Residue replacements in a helical minibinder against a YceI family protein

The chemical problem at this site is one of mixture. Arginine and lysine side chains stand beside small apolar patches, polar side chains and exposed strand backbone, so a binder must bury greasy surface while answering positive charge only a few residues away. The target is a YceI family protein from Bacteroidota, and the sequence shown may be one domain of it. The binder is a 71-residue helical minibinder. All structures and all binding outcomes described here are computed; none has been measured.

Target sequence: MKLSKKLFLILCISLSLGTTSVYAQRYASRNGTVKLSYNAPHGKMETVNRQVNIGLNVETGEFRLTMLMLSFRFQSAYNQEKFNEYFIKNAHFANSTFRGRIVDLNRVNFSKKGEYEVTVTGDLTLRQVTNKVTAKGKFIVGDNTFSGKSVFKVNLMDFNFNIPPTMEKLIEVTFDVDLKKL

Starting binder sequence: MIKFTEEELELVREYLRVRYGVDFTDEEVQEFAEDFYYFFADDDNGSVEEVLAFFKDDDDYKAAKRELERQ

Structure prediction before any mutation:
Amino acid sequence: MKLSKKLFLILCISLSLGTTSVYAQRYASRNGTVKLSYNAPHGKMETVNRQVNIGLNVETGEFRLTMLMLSFRFQSAYNQEKFNEYFIKNAHFANSTFRGRIVDLNRVNFSKKGEYEVTVTGDLTLRQVTNKVTAKGKFIVGDNTFSGKSVFKVNLMDFNFNIPPTMEKLIEVTFDVDLKKL
Amino acid sequence: MIKFTEEELELVREYLRVRYGVDFTDEEVQEFAEDFYYFFADDDNGSVEEVLAFFKDDDDYKAAKRELERQ
């Protein structure tokens, strides 16, 4: 009697712990921000996408980003048309993704408020061309929130872009997100 | 490669329509569903519904679910 009750209690505790880990480990946003800055033949361009989907698994350090390139907004219809021509291979499909990981996850204490320098590496897919990218940034642990920030460069020639000779091949990407617990 | 039910694909389509204001083709909806699946999958388990459920406090996801229930 006593032994079977003790074994049953241990089993119930184990099952309880196993069932809560999936969503407790994940943070996300649907409103992440990506800013692109580059020199084009018709001047310096700067545009922002505020509909970036980001997911983070704090147990594994897996980091995922999905964005629609058509969500980059310009005030000028001409600039919008040129951006779409350069960055979007097909007018009906312009999904871009990143699937990567925080390289040195052990340097981040997700339970302690603070700012942590991180390196993220993974596969960036632009215009259906995939290349490995490494970016450095900051991971900020707050009160029930996580934030991420990074500035890095992407070489458009690595993604088989057909751009004018006078357009800058290296574009600057500014990334910013506030993540909520799932 | 990954098989989604028709219900899953219609949920993704409606979510995308609400969020972006665009009616995507069947091929595009399939590609978004695959991207959403890989968004949260740990190589082992996951479904499109599970991925979209992480957006359950999202107004766009709630609106998509409401629209499908009306049908």

In the starting model, helix 2 of the binder supplies much of the contact. Binder F39 packs on target N53, I54, G55, R64 and L65, while binder F40 packs on target R26, A28 and L182. Binder F54 and F55, on helix 3, reach target A28, L182 and R30. Binder R19, on helix 1, lies near target R30 and Q51, and binder D58 and D60 form salt bridges with target R30. Each variant below is compared with the working design, meaning the best design up to that point.

1. The first variant combines F32Q, F39H and D58W. Together these replacements are predicted to weaken binding, and the starting design remains the working design. Before the change, binder F32 packs on target N95, F39 covers the patch around target I54 and L65, and D58 forms a salt bridge with target R30. The variant has no reliably predicted placement, so its new contacts cannot be read. A plausible reason is that two apolar rings give way to more polar side chains while an acid facing an arginine is lost, but the three effects cannot be separated.

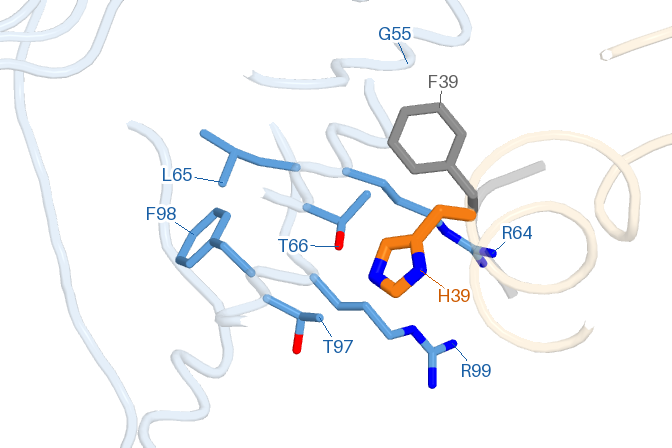
Close-up of F39H with target residues G55, R64, L65, T66, T97, F98 and R99; the old side chain is gray, the new one orange and the target's residues blue. In every panel, a dashed line is a polar contact in that particular model; some don't hold up in repeat predictions, and the text doesn't count them.

2. The next variant carries a single replacement, R19E, on helix 1. It is predicted to bind much better and becomes the working design. Binder R19 hydrogen-bonds to the backbone of target R30 and Q51 and to target N53, yet it also sets one positive charge close to another at target R30. Binder E19 instead forms a salt bridge with target R30 and a side-chain hydrogen bond to target Q51, while the binder's own backbone keeps its hydrogen bond to Q51. The gain probably comes from turning a repulsion between like charges into an attraction.

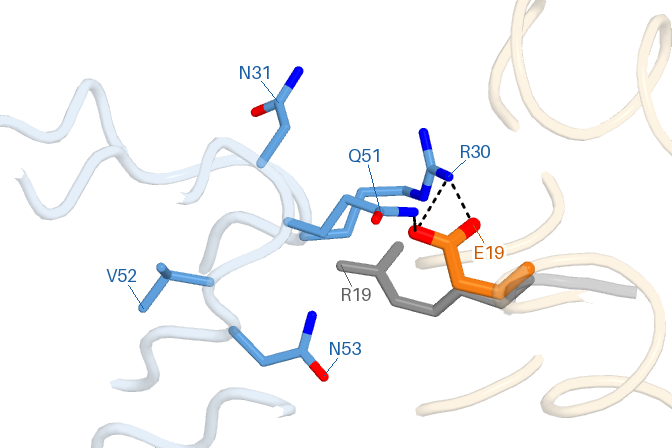
Close-up of R19E with target residues R30, N31, Q51, V52 and N53.

3. F54Y changes one aromatic residue on helix 3 into another. The replacement is computed to be strongly unfavorable, and the working design keeps F54. There, the binder's phenylalanine packs on target A28, K180 and L182. Tyrosine retains the ring but adds a polar hydroxyl, and the model no longer gives a dependable arrangement of the two chains. The likely difficulty is that hydroxyl, which has to be accommodated in a contact that is partly apolar.

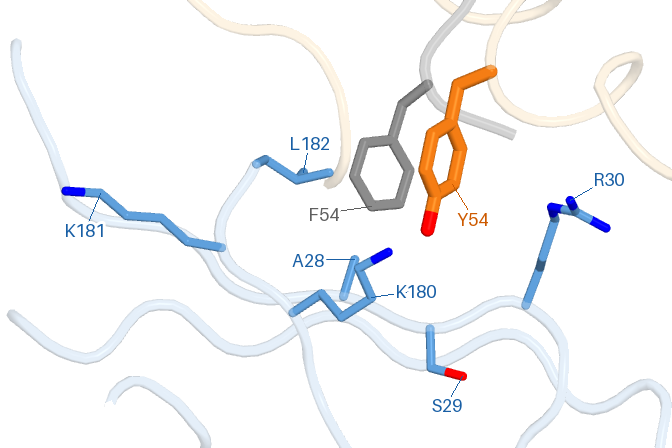
Close-up of F54Y with target residues A28, S29, R30, K180, K181 and L182.

4. F40Q puts an amide side chain in the middle of helix 2. It is predicted to weaken binding greatly, so F40 stays. In the working design this binder phenylalanine packs on target R26, A28, G55 and L182, joining several parts of the site. With glutamine, no trustworthy pose emerges. The inference is that a polar, non-aromatic side chain cannot replace the apolar surface that phenylalanine buries here.

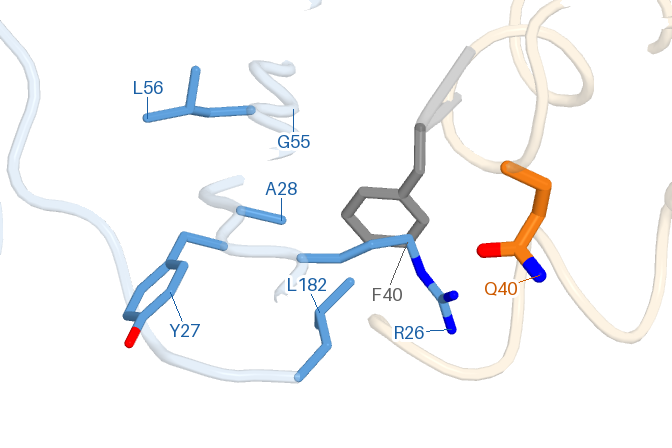
Close-up of F40Q with target residues R26, Y27, A28, G55, L56 and L182.

5. F55L, on helix 3, keeps the side chain apolar but removes its ring. The variant is predicted to bind much worse, and the working design is unchanged. Binder F55 packs on target S29, R30 and N53, a largely polar group of neighbors. The leucine version yields no well-defined interface. Since both residues are hydrophobic, the loss may reflect the broad aromatic face, which can lie against an arginine side chain in a way leucine cannot match.

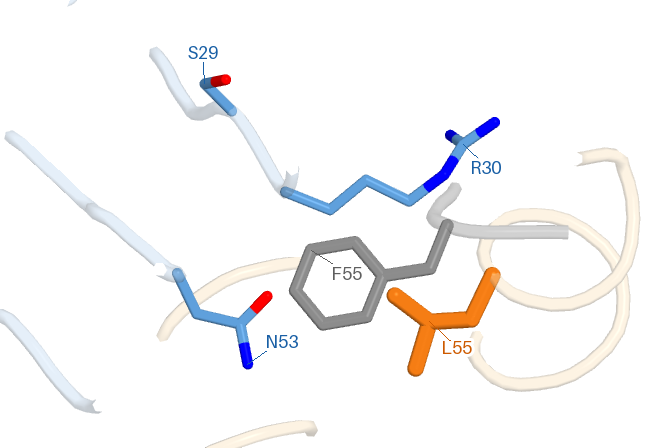
Close-up of F55L with target residues S29, R30 and N53.

6. E50K reverses a charge on helix 3. This replacement is computed to be unfavorable, and E50 is retained. Neither the glutamate nor the lysine makes a lasting contact with the target in these two models, so the evidence is indirect. Around it, binder F40 loses its packing on target G55 and F54 loses its packing on target K180, although binder F39 gains contact with target A28 and D42 with target R26. One possible reason is that a new positive charge suits a surface already rich in arginine and lysine poorly.

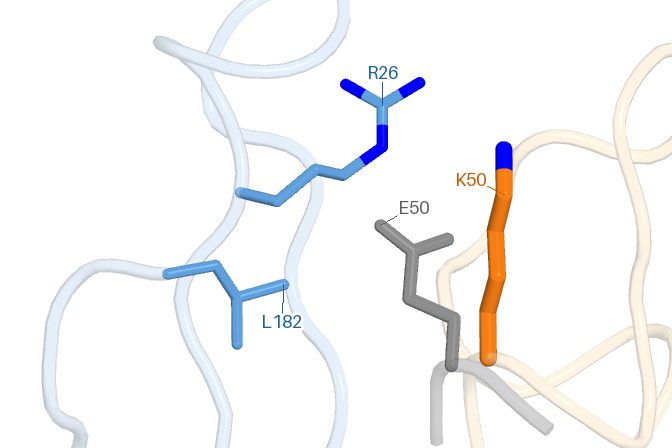
Close-up of E50K with target residues R26 and L182.

7. This variant joins F40V and A41N on helix 2 with D58L in a loop. The set is predicted to bind much worse, and none of it is carried forward. Binder F40 is the residue packed on target R26, A28, G55 and L182; A41 only grazes target E62 and R64; D58 holds a salt bridge with target R30. The new complex is not confidently placed. Valine is apolar but much smaller than phenylalanine, and leucine cannot pair with an arginine, so either loss could contribute; the test does not tell them apart.

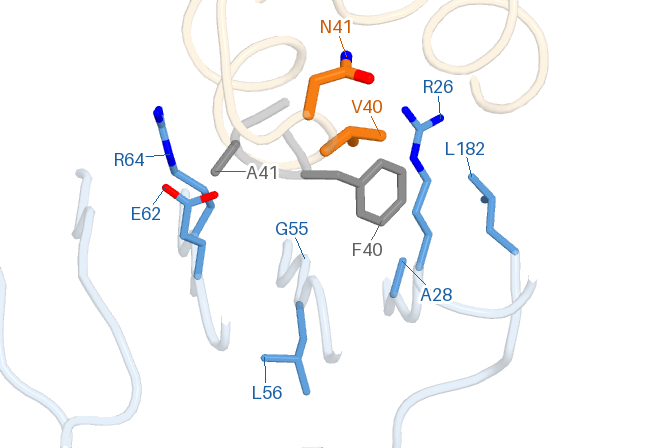
Close-up of F40V and A41N, with the variant laid onto the earlier design's pose, and target residues R26, A28, G55, L56, E62, R64 and L182.

8. E19M, F24N and Y61R are introduced together. They are predicted to weaken binding greatly, and the working design stands. Its binder E19 bridges to target R30 and hydrogen-bonds to target Q51, F24 packs on target L68, and Y61 sits at the edge of target R30. No firm interface is predicted after the changes. The combination removes a negative charge near target R30 and adds a positive one, which probably hurts, though the loss of the F24 ring may matter as well.

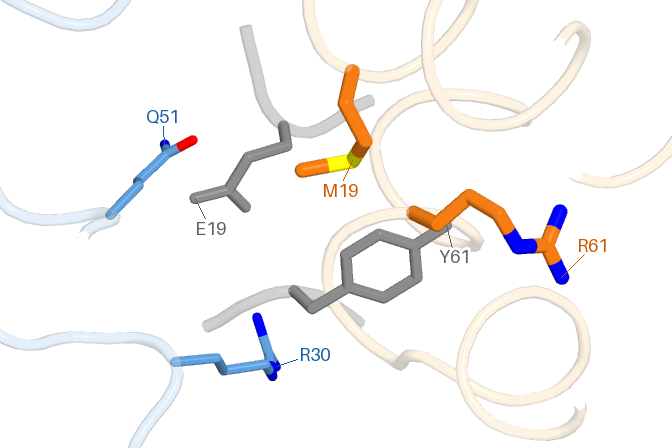
Close-up of E19M and Y61R with target residues R30 and Q51.

9. F39L trades an aromatic ring for a smaller, branched apolar side chain on helix 2. It is predicted to strengthen binding and enters the working design. Binder F39 packs on target N53, I54 and G55; binder L39 keeps all three contacts and adds target R64. Nearby, binder D35 gains packing on target T66 and a hydrogen bond to it. The smaller side chain may simply fit this patch more closely while remaining hydrophobic.

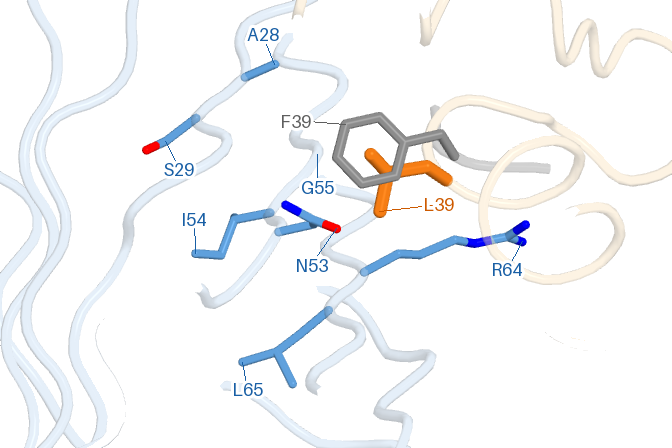
Close-up of F39L with target residues A28, S29, N53, I54, G55, R64 and L65.

10. E6P on helix 1 is combined with E28Q and E31A on helix 2. The three are computed to be strongly unfavorable as a set, and all are set aside. Binder position 6 has no lasting target contact before or after. Q28 keeps the packing on target A91 and H92 and even gains a hydrogen bond to the backbone of A91, while position 31 stays peripheral. Binder L39, however, leaves target N53, I54 and G55 for T66. That shift fits a poorer interface, but the contacts do not show which replacement causes it.

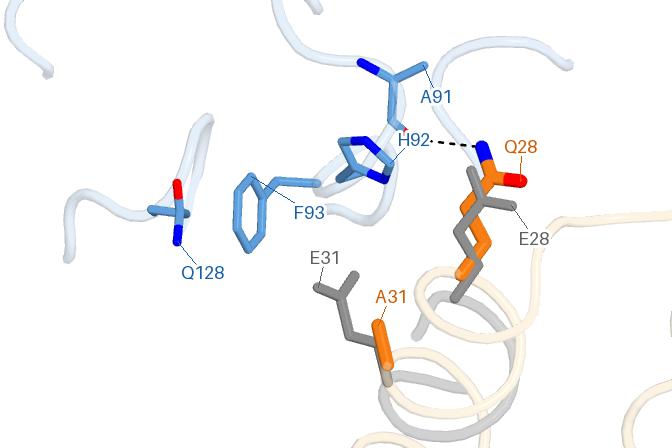
Close-up of E28Q and E31A with target residues A91, H92, F93 and Q128.

11. D35A and F36I on helix 2 are paired with D57E on helix 3. The combination is predicted to bind better, and all three replacements join the working design. Binder D35 gives up hydrogen bonds to target T66 and N95, while A35 still packs on T66. Binder I36 now packs on target N53, which F36 only brushed, and position 57 touches nothing steadily in either model. Elsewhere, binder F24 gains target L70 and F93, but the salt bridge from binder D43 to target R64 disappears. Better apolar packing may outweigh the lost polar contacts, with no single replacement earning the credit.

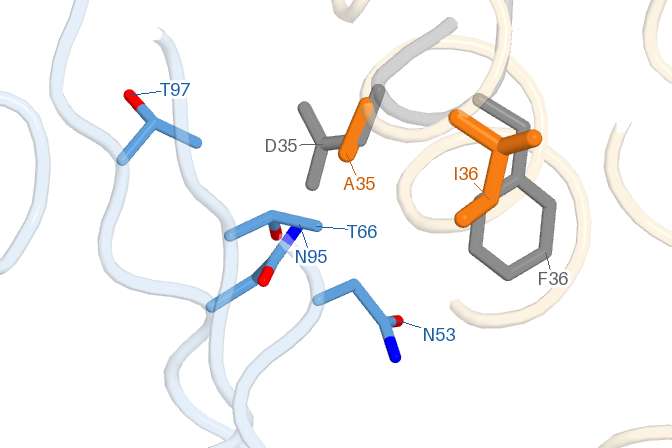
Close-up of D35A and F36I with target residues N53, T66, N95 and T97.

12. L39M exchanges one flexible apolar side chain for another. The predicted effect is neutral, about level with the working design, which keeps leucine. Binder L39 packs on target I54, R64 and L65, whereas M39 packs on target G55, and binder I36 loses its contact with target N53. Contacts move, yet predicted binding hardly does, perhaps because the two side chains are similar in size and polarity.

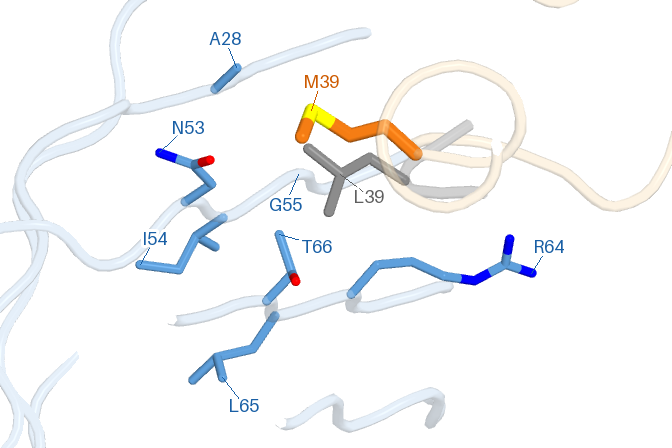
Close-up of L39M with target residues A28, N53, I54, G55, R64, L65 and T66.

13. L39K places a positive charge at the same helix 2 position. It is predicted to bind much worse, and L39 remains. The leucine rests against target I54, R64 and L65; the lysine variant has no dependable modelled pose. The probable cause is a charged group brought to an apolar contact that also has an arginine beside it.

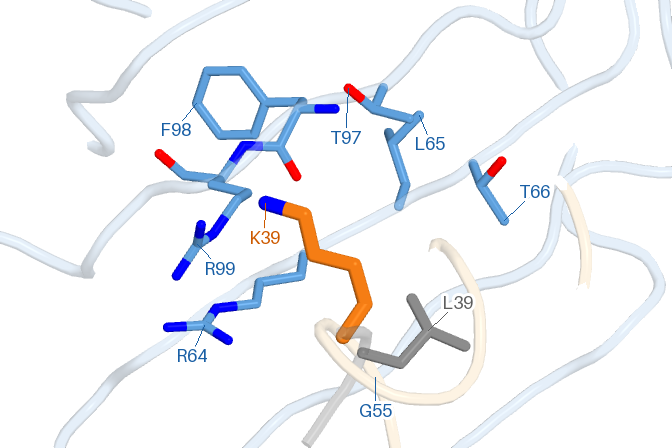
Close-up of L39K, with the variant laid onto the earlier design's pose, and target residues G55, R64, L65, T66, T97, F98 and R99.

14. N45D adds a negative charge in a binder loop. It is computed to be neither clearly favorable nor unfavorable, and the working design keeps N45. Both asparagine and aspartate make only marginal contact with target R26. An acid near an arginine might be expected to help, but so slight a contact probably gives the charge little to act on.

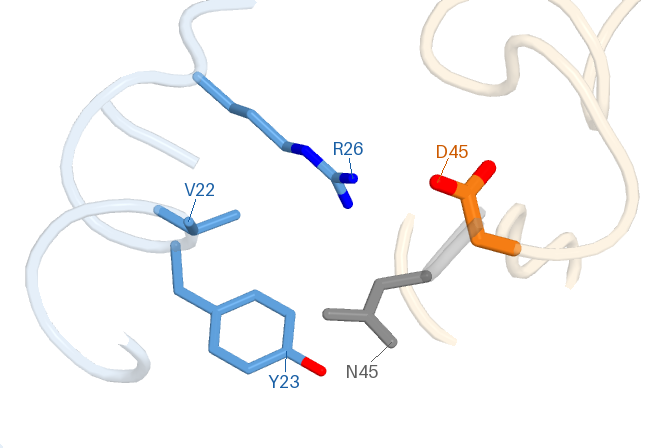
Close-up of N45D with target residues V22, Y23 and R26.

15. L39F and A41L on helix 2 are combined with D58E in a loop. The trio is predicted to weaken binding greatly, and the working design is left as it was. Its binder L39 packs on target I54, R64 and L65, A41 lies at the margin of target R64, and D58 both packs on target R30 and forms a salt bridge with it. The variant's interface cannot be modelled with confidence. All three side chains become larger, so crowding is a reasonable suspicion, but the responsible position is not isolated.

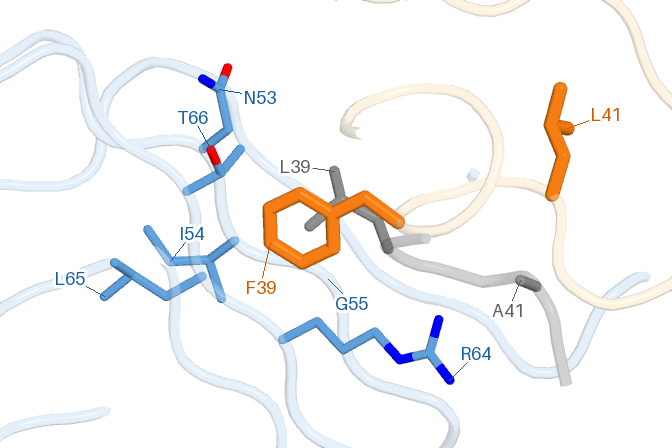
Close-up of L39F and A41L with target residues N53, I54, G55, R64, L65 and T66.

The overall best is therefore the design from variant 11, which differs from the start by R19E, D35A, F36I, F39L and D57E. It is predicted to bind far better than the starting design, and its modelled interface is confident.

Final binder sequence: MIKFTEEELELVREYLRVEYGVDFTDEEVQEFAEAIYYLFADDDNGSVEEVLAFFKEDDDYKAAKRELERQ

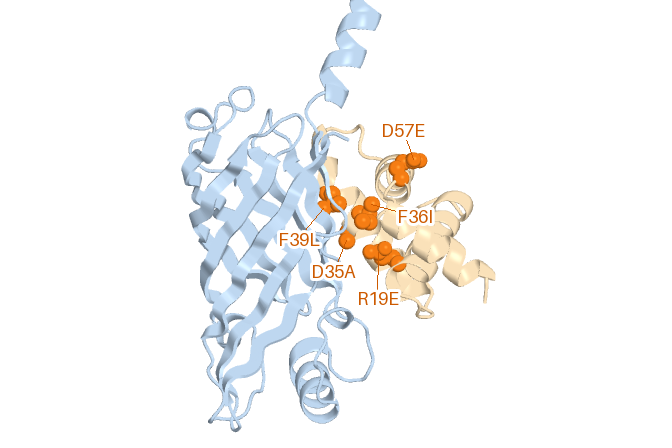
The whole final complex, with the target pale blue, the binder pale orange and the side chains that differ from the start shown as orange spheres.

What this target wants from a binder, as far as the predictions show, is apolar packing framed by negative charge. Binder positions 40, 54 and 55 favor phenylalanine: glutamine at 40, tyrosine at 54 and leucine at 55 each cost a great deal when tested alone. Position 39 favors a medium-sized apolar side chain, with leucine and methionine about equal, leucine better than phenylalanine, and lysine strongly disfavored.

Around target R30, the predictions favor acids. Glutamate at binder position 19 is far better than arginine, and D58 and D60 also form salt bridges with R30 in the final model. Every replacement of D58 came within a losing combination, so keeping it is prudent rather than proven. Glutamate is likewise preferred to lysine at position 50, where the final model shows a salt bridge with target R26. Alanine at 35 and isoleucine at 36 are supported only as part of a group. The main things to avoid are added positive charge near the target's arginines and lysines, and polar side chains where the binder's phenylalanines and L39 pack.